Substitutions in a nanobody designed against CutA

The target is the bacterial divalent-cation tolerance protein CutA: MISKPITVFTTTDSLEEARKLAQTVVGKKLAACAQISEIESFYTWENEVQNESEFRILFKTTRERYKDVEKAILELHSYDLPAIYAVDIDDIHEPFGEWIADNSTGN

The starting nanobody, numbered sequentially along its chain, was: QVQLQESGGGLVQAGGSLRLSCAASGRSISDYNMGWFRQAPGKEREFVAAIGWYNGKTNYADSVKGRFTISRDNAKNTVYLQMNSLKPEDTAVYYCAAGGPGHIRRGYDYWGQGTQVTVSS

The two are predicted to dock like this:
């Protein structure tokens, strides 16, 4: 049984929250790994472009686990309307794809 | 350009309740995350509670969970903090704040002048 590898993204306003999300999702084996980046966000709010630092979390997991990852994020995320989305991995180094699947079992 | 005015502070015995109000003017608060913060003498300002702009999702500091409730009434352009089971350690100046969608525990753009809450034993 070969699970399709994906990345799932979300964004938080603090490193502490990002770390908690990462530890929880990986610890529950909902994703094989999580990567945290500090990012600069630009968006329009009240007709003005805002510029803020945020933290993006990238989870490497499988399509089979997407809803479990989304649920875990929603339970912990402080944002009222959090960004949560997935991107398919079109090409992957095969042993790495196997490692993702082996570690995204949902225990 | 939103202006915030807190009210409802005062002196209360431990175990008592108070309801703080934050009246906003200049702009509707319907598009803002709204928060309450507090600062005791000699301490840094700390997060108390926040309520979101989209679905009204709430966030609370661990020290007040179960005792305090934040709410908003967009039609009255007002935010409330219901404080129950008050303790002496809740004594502080309480500030209302307004900010954008990513501002939960920090980064708020607009602040009120504060209202004093004193809890006696």
């Amino acid at each position: 049984m070969i699970s399709k590898p994906i990345t799932v993204f979300t964004t938080t306003d603090s490193l502490e929250e990002a770390r908690k999300l990462a530890q929880t999702v990986v610890g529950k084996k909902l994703a094989a790994c999580a990567q945290i980046s500090e990012i600069e966000s630009f968006y329009t709010w009240e007709n003005e472009v805002q510029n803020e630092s945020e933290f993006r979390i990238l989870f490497k997991t499988t399509r089979e686990r997407y809803k479990d990852v989304e649920k875990a994020i929603l339970e912990l995320h402080s944002y009222d309307l959090p960004a949560i989305y997935a991107v398919d991995i079109d090409d992957i180094h095969e042993p790495f794809g196997e490692w993702i699947a082996d570690n995204s079992t949902g225990n | 350009q939103v202006q915030l005015q807190e009210s409802g502070g005062g002196l209360v015995q431990a175990g008592g309740s108070l309801r703080l109000s934050c009246a906003a003017s200049g702009r509707s608060i319907s598009d803002y995350n709204m928060g309450w913060f507090r600062q005791a003498p000699g301490k840094e300002r700390e997060f108390v509670a926040a309520i979101g702009w989209y679905n009204g999702k709430t966030n609370y500091a661990d020290s007040v969970k179960g005792r305090f409730t934040i709410s908003r009434d967009n039609a009255k352009n007002t935010v409330y903090l219901q404080m129950n089971s008050l303790k002496p350690e809740d004594t502080a100046v309480y500030y209302c704040a307004a900010g954008g969608p990513g501002h939960i525990r920090r980064g708020y753009d607009y602040w009120g002048q504060g209202t004093q809450v004193t809890v006696s034993s």

Every structure and outcome described here is a computed prediction, and none was measured in the laboratory.

Step 1. For the starting binder, Arg105→Glu was predicted to help binding. Neither side chain at this CDR3 position made a steady contact with the target, so the effect was presumably indirect. Nearby, the binder's His103 moved from target Glu52 to Ser78, and Ile104 exchanged its packing against that serine for a backbone-to-backbone hydrogen bond. In CDR1, Arg27 came to rest against target Glu46. The variant became the parent.

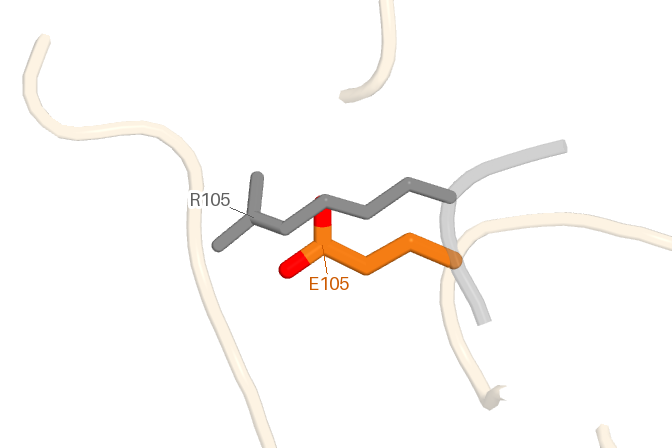
Arg105→Glu, with the old binder overlaid on the new pose, the old side chain gray and the new one orange; no target residue (blue in these close-ups) is near enough to be drawn. Each close-up shows one of several predicted models, with close polar atoms joined by dashes; the description keeps to bonds found in a majority of the models.

Step 2. The computed effect of Gly56→Arg/Gly102→Asp on binding was strongly detrimental. In CDR2, Arg56 kept the glycine's backbone hydrogen bond to target Asp80. In CDR3, Gly102 had only grazed the target's Ser78, Tyr79 and Asp80. The aspartate reached Tyr79 and hydrogen-bonded to Tyr43, but brought its negative charge close to the target's Glu52 and Glu54. The binder's Asp31 also lost its backbone hydrogen bond to target Trp45. Repulsion seemed a likely cause, although Arg56 may have contributed. The parent was kept.

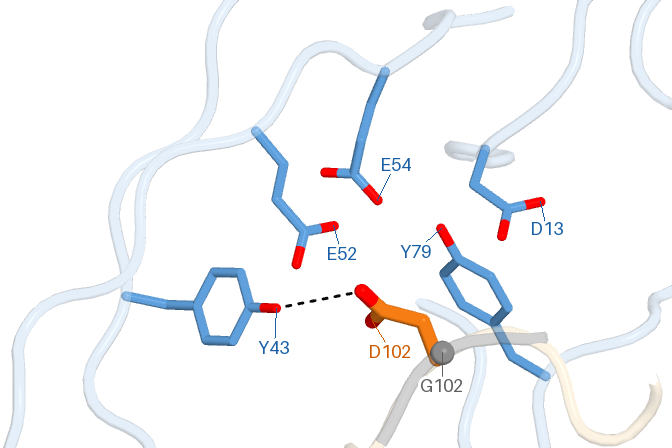
Gly102→Asp with target Asp13, Tyr43, Glu52, Glu54 and Tyr79.

Step 3. Gly102→Arg/Asp109→His strengthened predicted binding to the target. Arg102 lay against the target's Tyr43 and Tyr79 and formed salt bridges with Glu52 and Glu54. A long, positively charged side chain suits such a patch of aromatic rings and carboxylates. Further along CDR3, His109 settled against target Trp45, which the aspartate had only brushed. Either change could have helped, and their shares could not be separated. Both were carried forward.

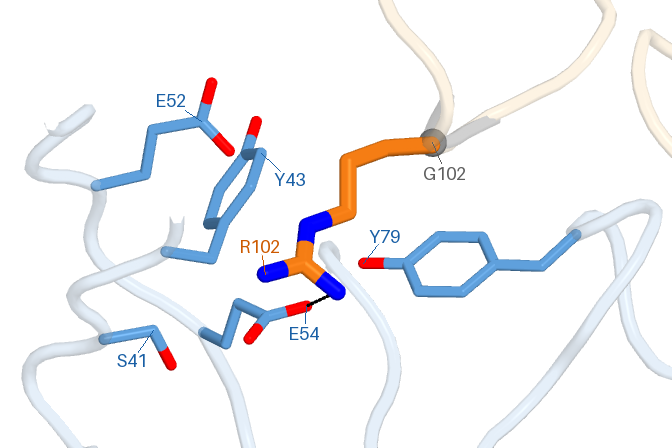
Gly102→Arg with target Ser41, Tyr43, Glu52, Glu54 and Tyr79.

Step 4. The modeled complex suggested that Tyr54→Phe/Gly99→Pro greatly loosened binding relative to the parent. The binder's Tyr54, in CDR2, had rested on target Leu81 and made a backbone hydrogen bond to Asp80, while Gly99, in CDR3, had sat at the edge of target Trp45. The variant could not be placed reliably, so there were no new contacts to read. Proline may have distorted CDR3, but the loss of the tyrosine hydroxyl could not be cleared of blame. Neither substitution was kept.

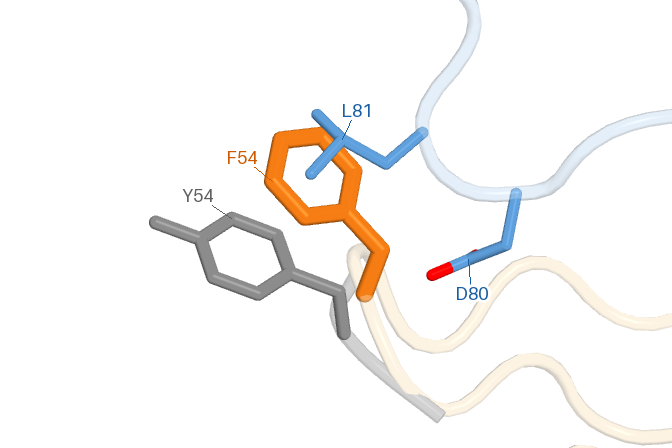
Tyr54→Phe, overlaid on the earlier design's pose, with target Asp80 and Leu81.

Step 5. The Gly52→Asn variant's affinity was estimated to be far lower than the parent's. The binder's Gly52 lay just within reach of target Asp80, at the start of the CDR2 stretch whose backbone held that aspartate. With asparagine there, no dependable binding mode emerged. The side chain may have crowded this arrangement, and glycine stayed.

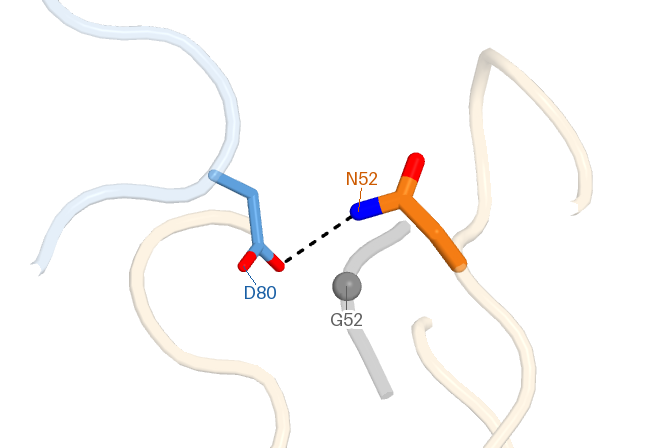
Gly52→Asn beside target Asp80.

Step 6. One would expect the Gly52→Ala variant to bind much more weakly than the parent. The glancing contact with target Asp80 again gave way to an uncertain placement of the binder. Alanine adds only a methyl group, which suggested that the position had almost no spare room or needed glycine's backbone freedom. The parent stood.

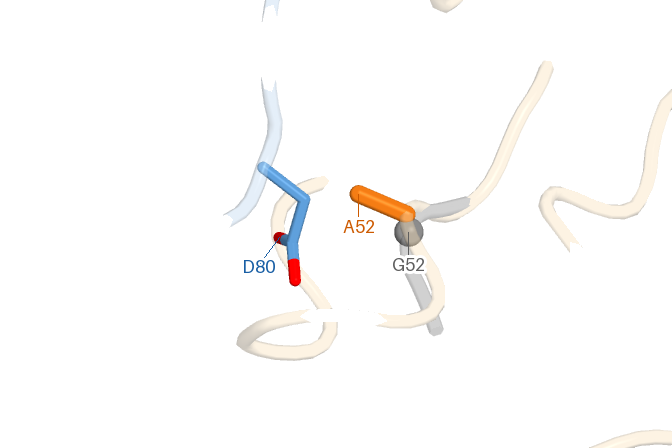
Gly52→Ala, overlaid on the earlier design's pose, beside target Asp80.

Step 7. For this binder, His109→Trp was predicted to hinder binding. The tryptophan leaned on target Trp45 as the histidine had, so the larger ring found no new partner. The contacts did not explain the decline, and His109 was retained.

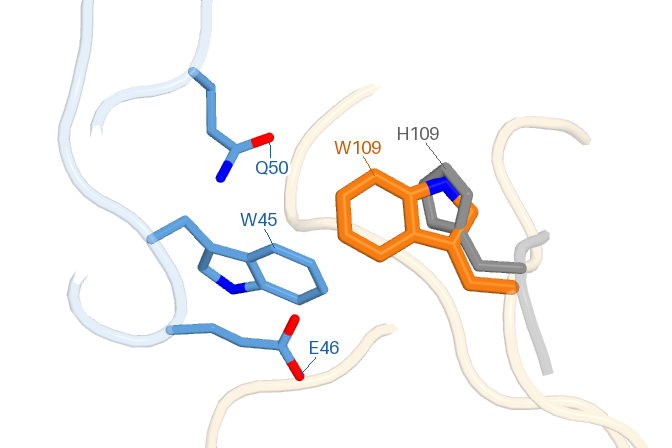
His109→Trp with target Trp45, Glu46 and Gln50.

Step 8. The modeled effect of Gly52→His/Ile104→Glu on binding was severely detrimental. In the parent, the binder's Gly52 had bordered target Asp80, and Ile104 had paired its backbone with that of target Ser78. The variant had no trustworthy orientation on the target. Given the results with asparagine and alanine, His52 could have been enough to cause this, so little could be concluded about Glu104. Both were dropped.

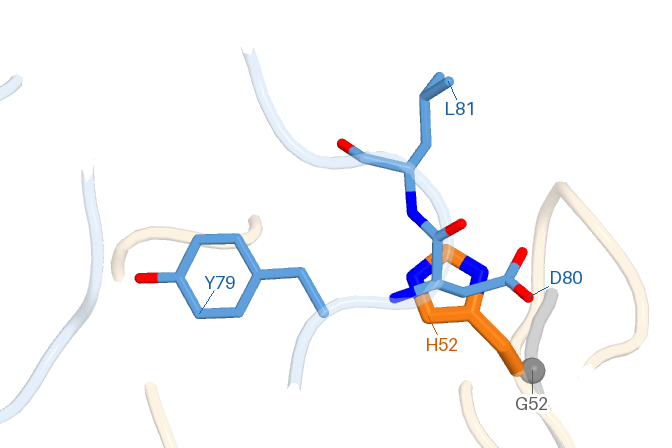
Gly52→His, overlaid on the earlier design's pose, with target Tyr79, Asp80 and Leu81.

Step 9. Tyr32→Met weakened predicted binding to the target. This CDR1 tyrosine had lain against the target's Trp45 and Glu46 and hydrogen-bonded to the glutamate. Methionine preserved the contact with Trp45 but, lacking a side-chain donor, no longer engaged Glu46. That loss plausibly accounted for the result, and the parent was unchanged.

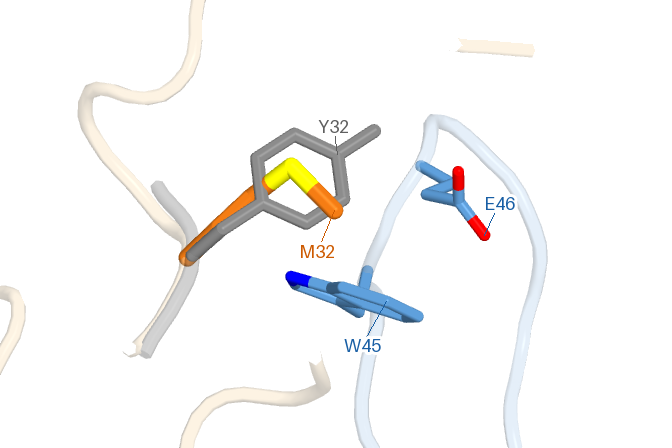
Tyr32→Met with target Trp45 and Glu46.

Step 10. The modeled complex suggested that Tyr32→Trp loosened binding relative to the parent. Tryptophan reproduced the packing against target Trp45 and Glu46, along with the hydrogen bond to the latter. CDR2 even gained contacts, from the binder's Trp53 to target Asp80 and from Lys57 to target His77 and Ser78. However, the binder's Tyr110 lost its own hydrogen bond to Glu46, so the bulkier ring may have disturbed the arrangement around that glutamate. Tyrosine was kept.

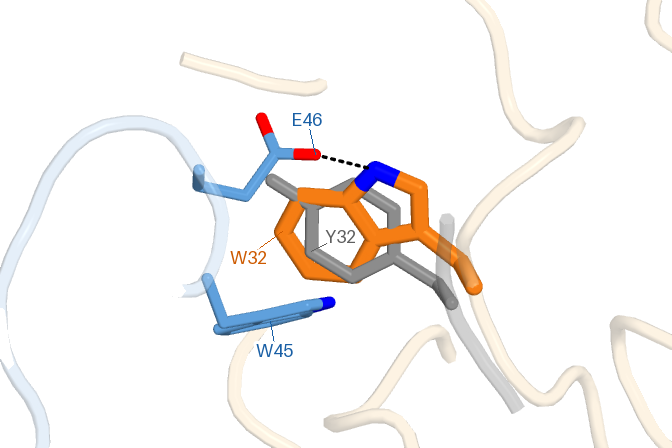
Tyr32→Trp with target Trp45 and Glu46.

Step 11. The affinity of the Gly52→Ser variant was estimated to fall far below the parent's. Serine made a hydrogen bond to target Asp80, which glycine had hardly reached, but the binder's Tyr54 and Asn55 lost their backbone bonds to the same residue. Asp31 also let go of target Trp45. In CDR3, new hydrogen bonds from Arg102 to target Asp80 and from His103 to target Asp13 and Ser78 apparently did not compensate. Like the other replacements for Gly52, this one suggested that a side chain here upset the fit of CDR2 around Asp80. It was discarded.

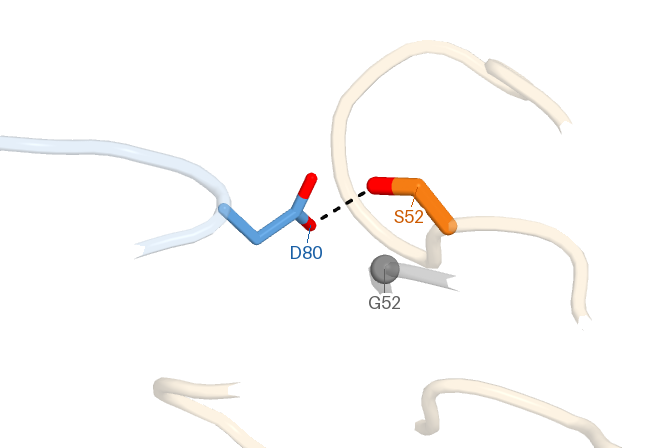
Gly52→Ser beside target Asp80.

Step 12. One would expect the Gly100→Asp variant to bind far less tightly than the parent. Where this CDR3 glycine had skimmed target Trp45, the aspartate pressed against Trp45 and Tyr43 and hydrogen-bonded to the tyrosine. Meanwhile the binder's Pro101 came away from Tyr43, Arg102 stopped packing against target Glu54, and Asp31 lost its backbone bond to Trp45. The new side chain seemed to have made its contacts by displacing its neighbors, and it was not retained.

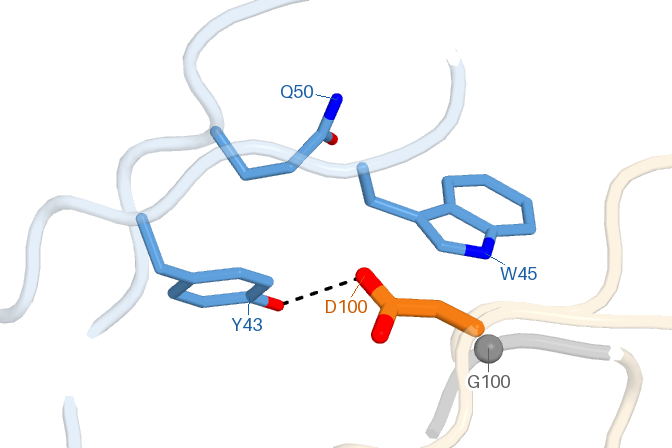
Gly100→Asp with target Tyr43, Trp45 and Gln50.

Step 13. For this binder, Tyr32→Leu was predicted to hinder binding. Like methionine, leucine kept the contact with target Trp45 and gave up both the packing and the hydrogen bond at Glu46. Each replacement for Tyr32 had thus cost a hydrogen bond to that glutamate, either directly or through the binder's Tyr110, which offered a common explanation. The parent was kept.

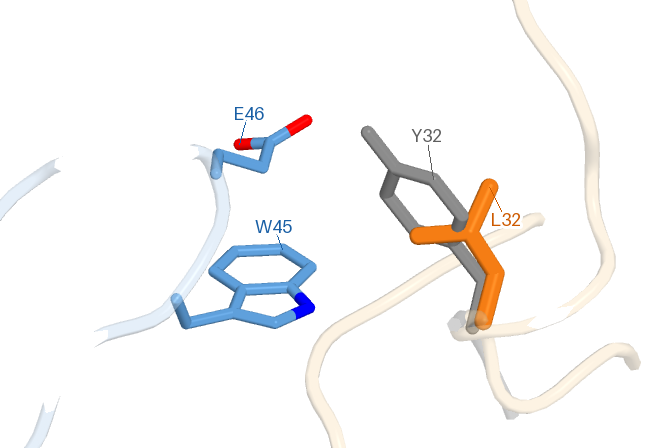
Tyr32→Leu with target Trp45 and Glu46.

Step 14. The predicted effect of His103→Tyr/Arg106→Lys on binding was markedly detrimental. In CDR3, His103 had touched the target's Asp13 and Ser78, whereas tyrosine held only Asp13. Lys106 kept the positive charge but scarcely reached Asp13, with which the arginine had formed a salt bridge. The binder's Ile104 also lost its backbone pairing with target Ser78, although Lys57 gained a hydrogen bond to the backbone of target His77. Either substitution could have loosened the loop, and neither was carried forward.

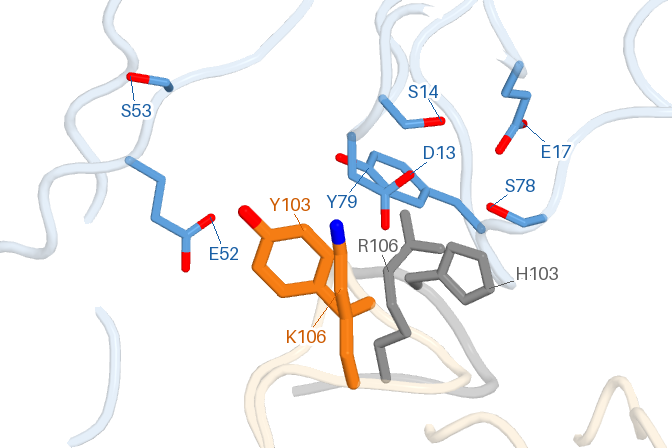
His103→Tyr/Arg106→Lys with target residues including Asp13, Glu17, Ser78 and Tyr79.

Step 15. His103→Ser strengthened predicted binding to the target. Instead of resting on the target's Asp13 and Ser78, the serine hydrogen-bonded to Ser78 and tucked against Tyr79. In CDR2, Trp53 gained a backbone hydrogen bond to target Asp80, and Lys57 engaged the backbone of target His77 and lay against Ser78. The binder's His109 lost its contact with target Trp45. The small polar side chain probably let both loops sit more snugly on the target segment from His77 to Asp80. This variant became the parent.

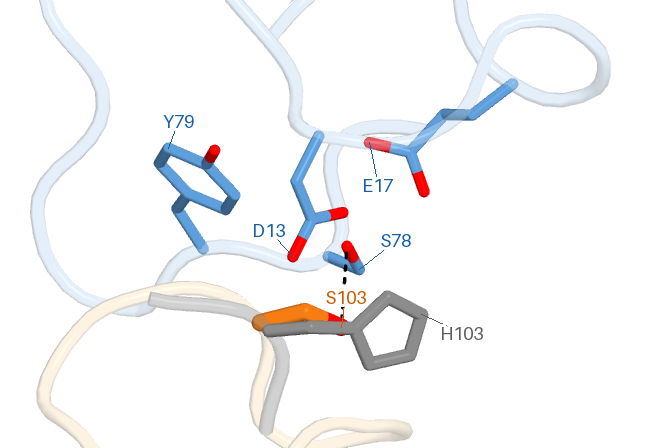
His103→Ser with target Asp13, Glu17, Ser78 and Tyr79.

Step 16. The modeled complex suggested that Tyr54→Lys/Ile104→Gln loosened binding greatly relative to the new parent. Both positions kept their backbone hydrogen bonds, Lys54 to target Asp80 and Gln104 to target Ser78, but lysine did not replace the tyrosine's packing on target Leu81. The binder's Trp53 lost its bond to Asp80, and Lys57 slipped off Ser78 while gaining a hydrogen bond to the backbone of target Leu74. The binder's Arg27 formed a salt bridge with target Glu46, and Glu105 drew away from the like charge of target Glu17, yet these gains apparently fell short. A poorer CDR2 fit was a reasonable inference, although the two substitutions were not tested separately. The parent was retained.

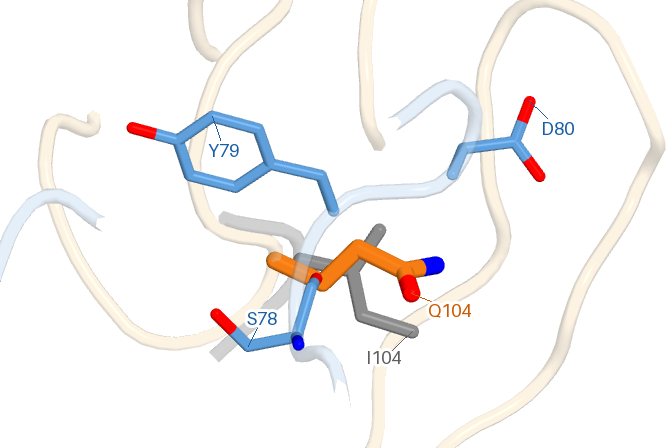
Ile104→Gln with target Ser78, Tyr79 and Asp80.

The best design was the one from step 15, carrying Gly102→Arg/His103→Ser/Arg105→Glu/Asp109→His. Its interface was modeled with confidence, and it was predicted to bind far better than the starting nanobody.

Its sequence was: QVQLQESGGGLVQAGGSLRLSCAASGRSISDYNMGWFRQAPGKEREFVAAIGWYNGKTNYADSVKGRFTISRDNAKNTVYLQMNSLKPEDTAVYYCAAGGPRSIERGYHYWGQGTQVTVSS

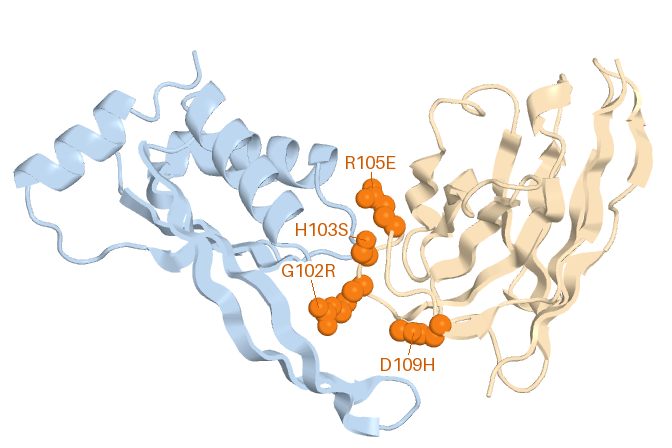
The whole final complex, with the target pale blue, the binder pale orange and the side chains that differ from the start as orange spheres.

The predictions favored a binder that held target Asp80 with the CDR2 backbone from Trp53 to Lys57 and covered target Leu81 with the rings of Trp53 and Tyr54. That arrangement called for glycine at binder position 52. Around the target's Trp45 and Glu46, they favored tyrosine at position 32, able both to pack and to donate a hydrogen bond, with Tyr110 also bonding to the glutamate.

In CDR3, the favored design kept Gly100 and set Pro101 against the target's Tyr43 and Trp45. It met the target's Glu52 and Glu54 with Arg102, and Asp13 and Glu17 with Arg106, although neither arginine was tested alone. At target Ser78, it used a small hydrogen-bonding side chain at position 103 and the backbone of Ile104. Glu105 was preferred to arginine despite ending up near target Glu17, so charge matching was not the whole story.

The predictions argued against any side chain at binder position 52, aspartate at 100, replacements for Tyr32 and tryptophan at 109. Less certainly, they argued against a negative charge at 102 or the loss of the ring at 54. A new hydrogen bond was a poor bargain when it came at the expense of the binder's backbone bonds to the target.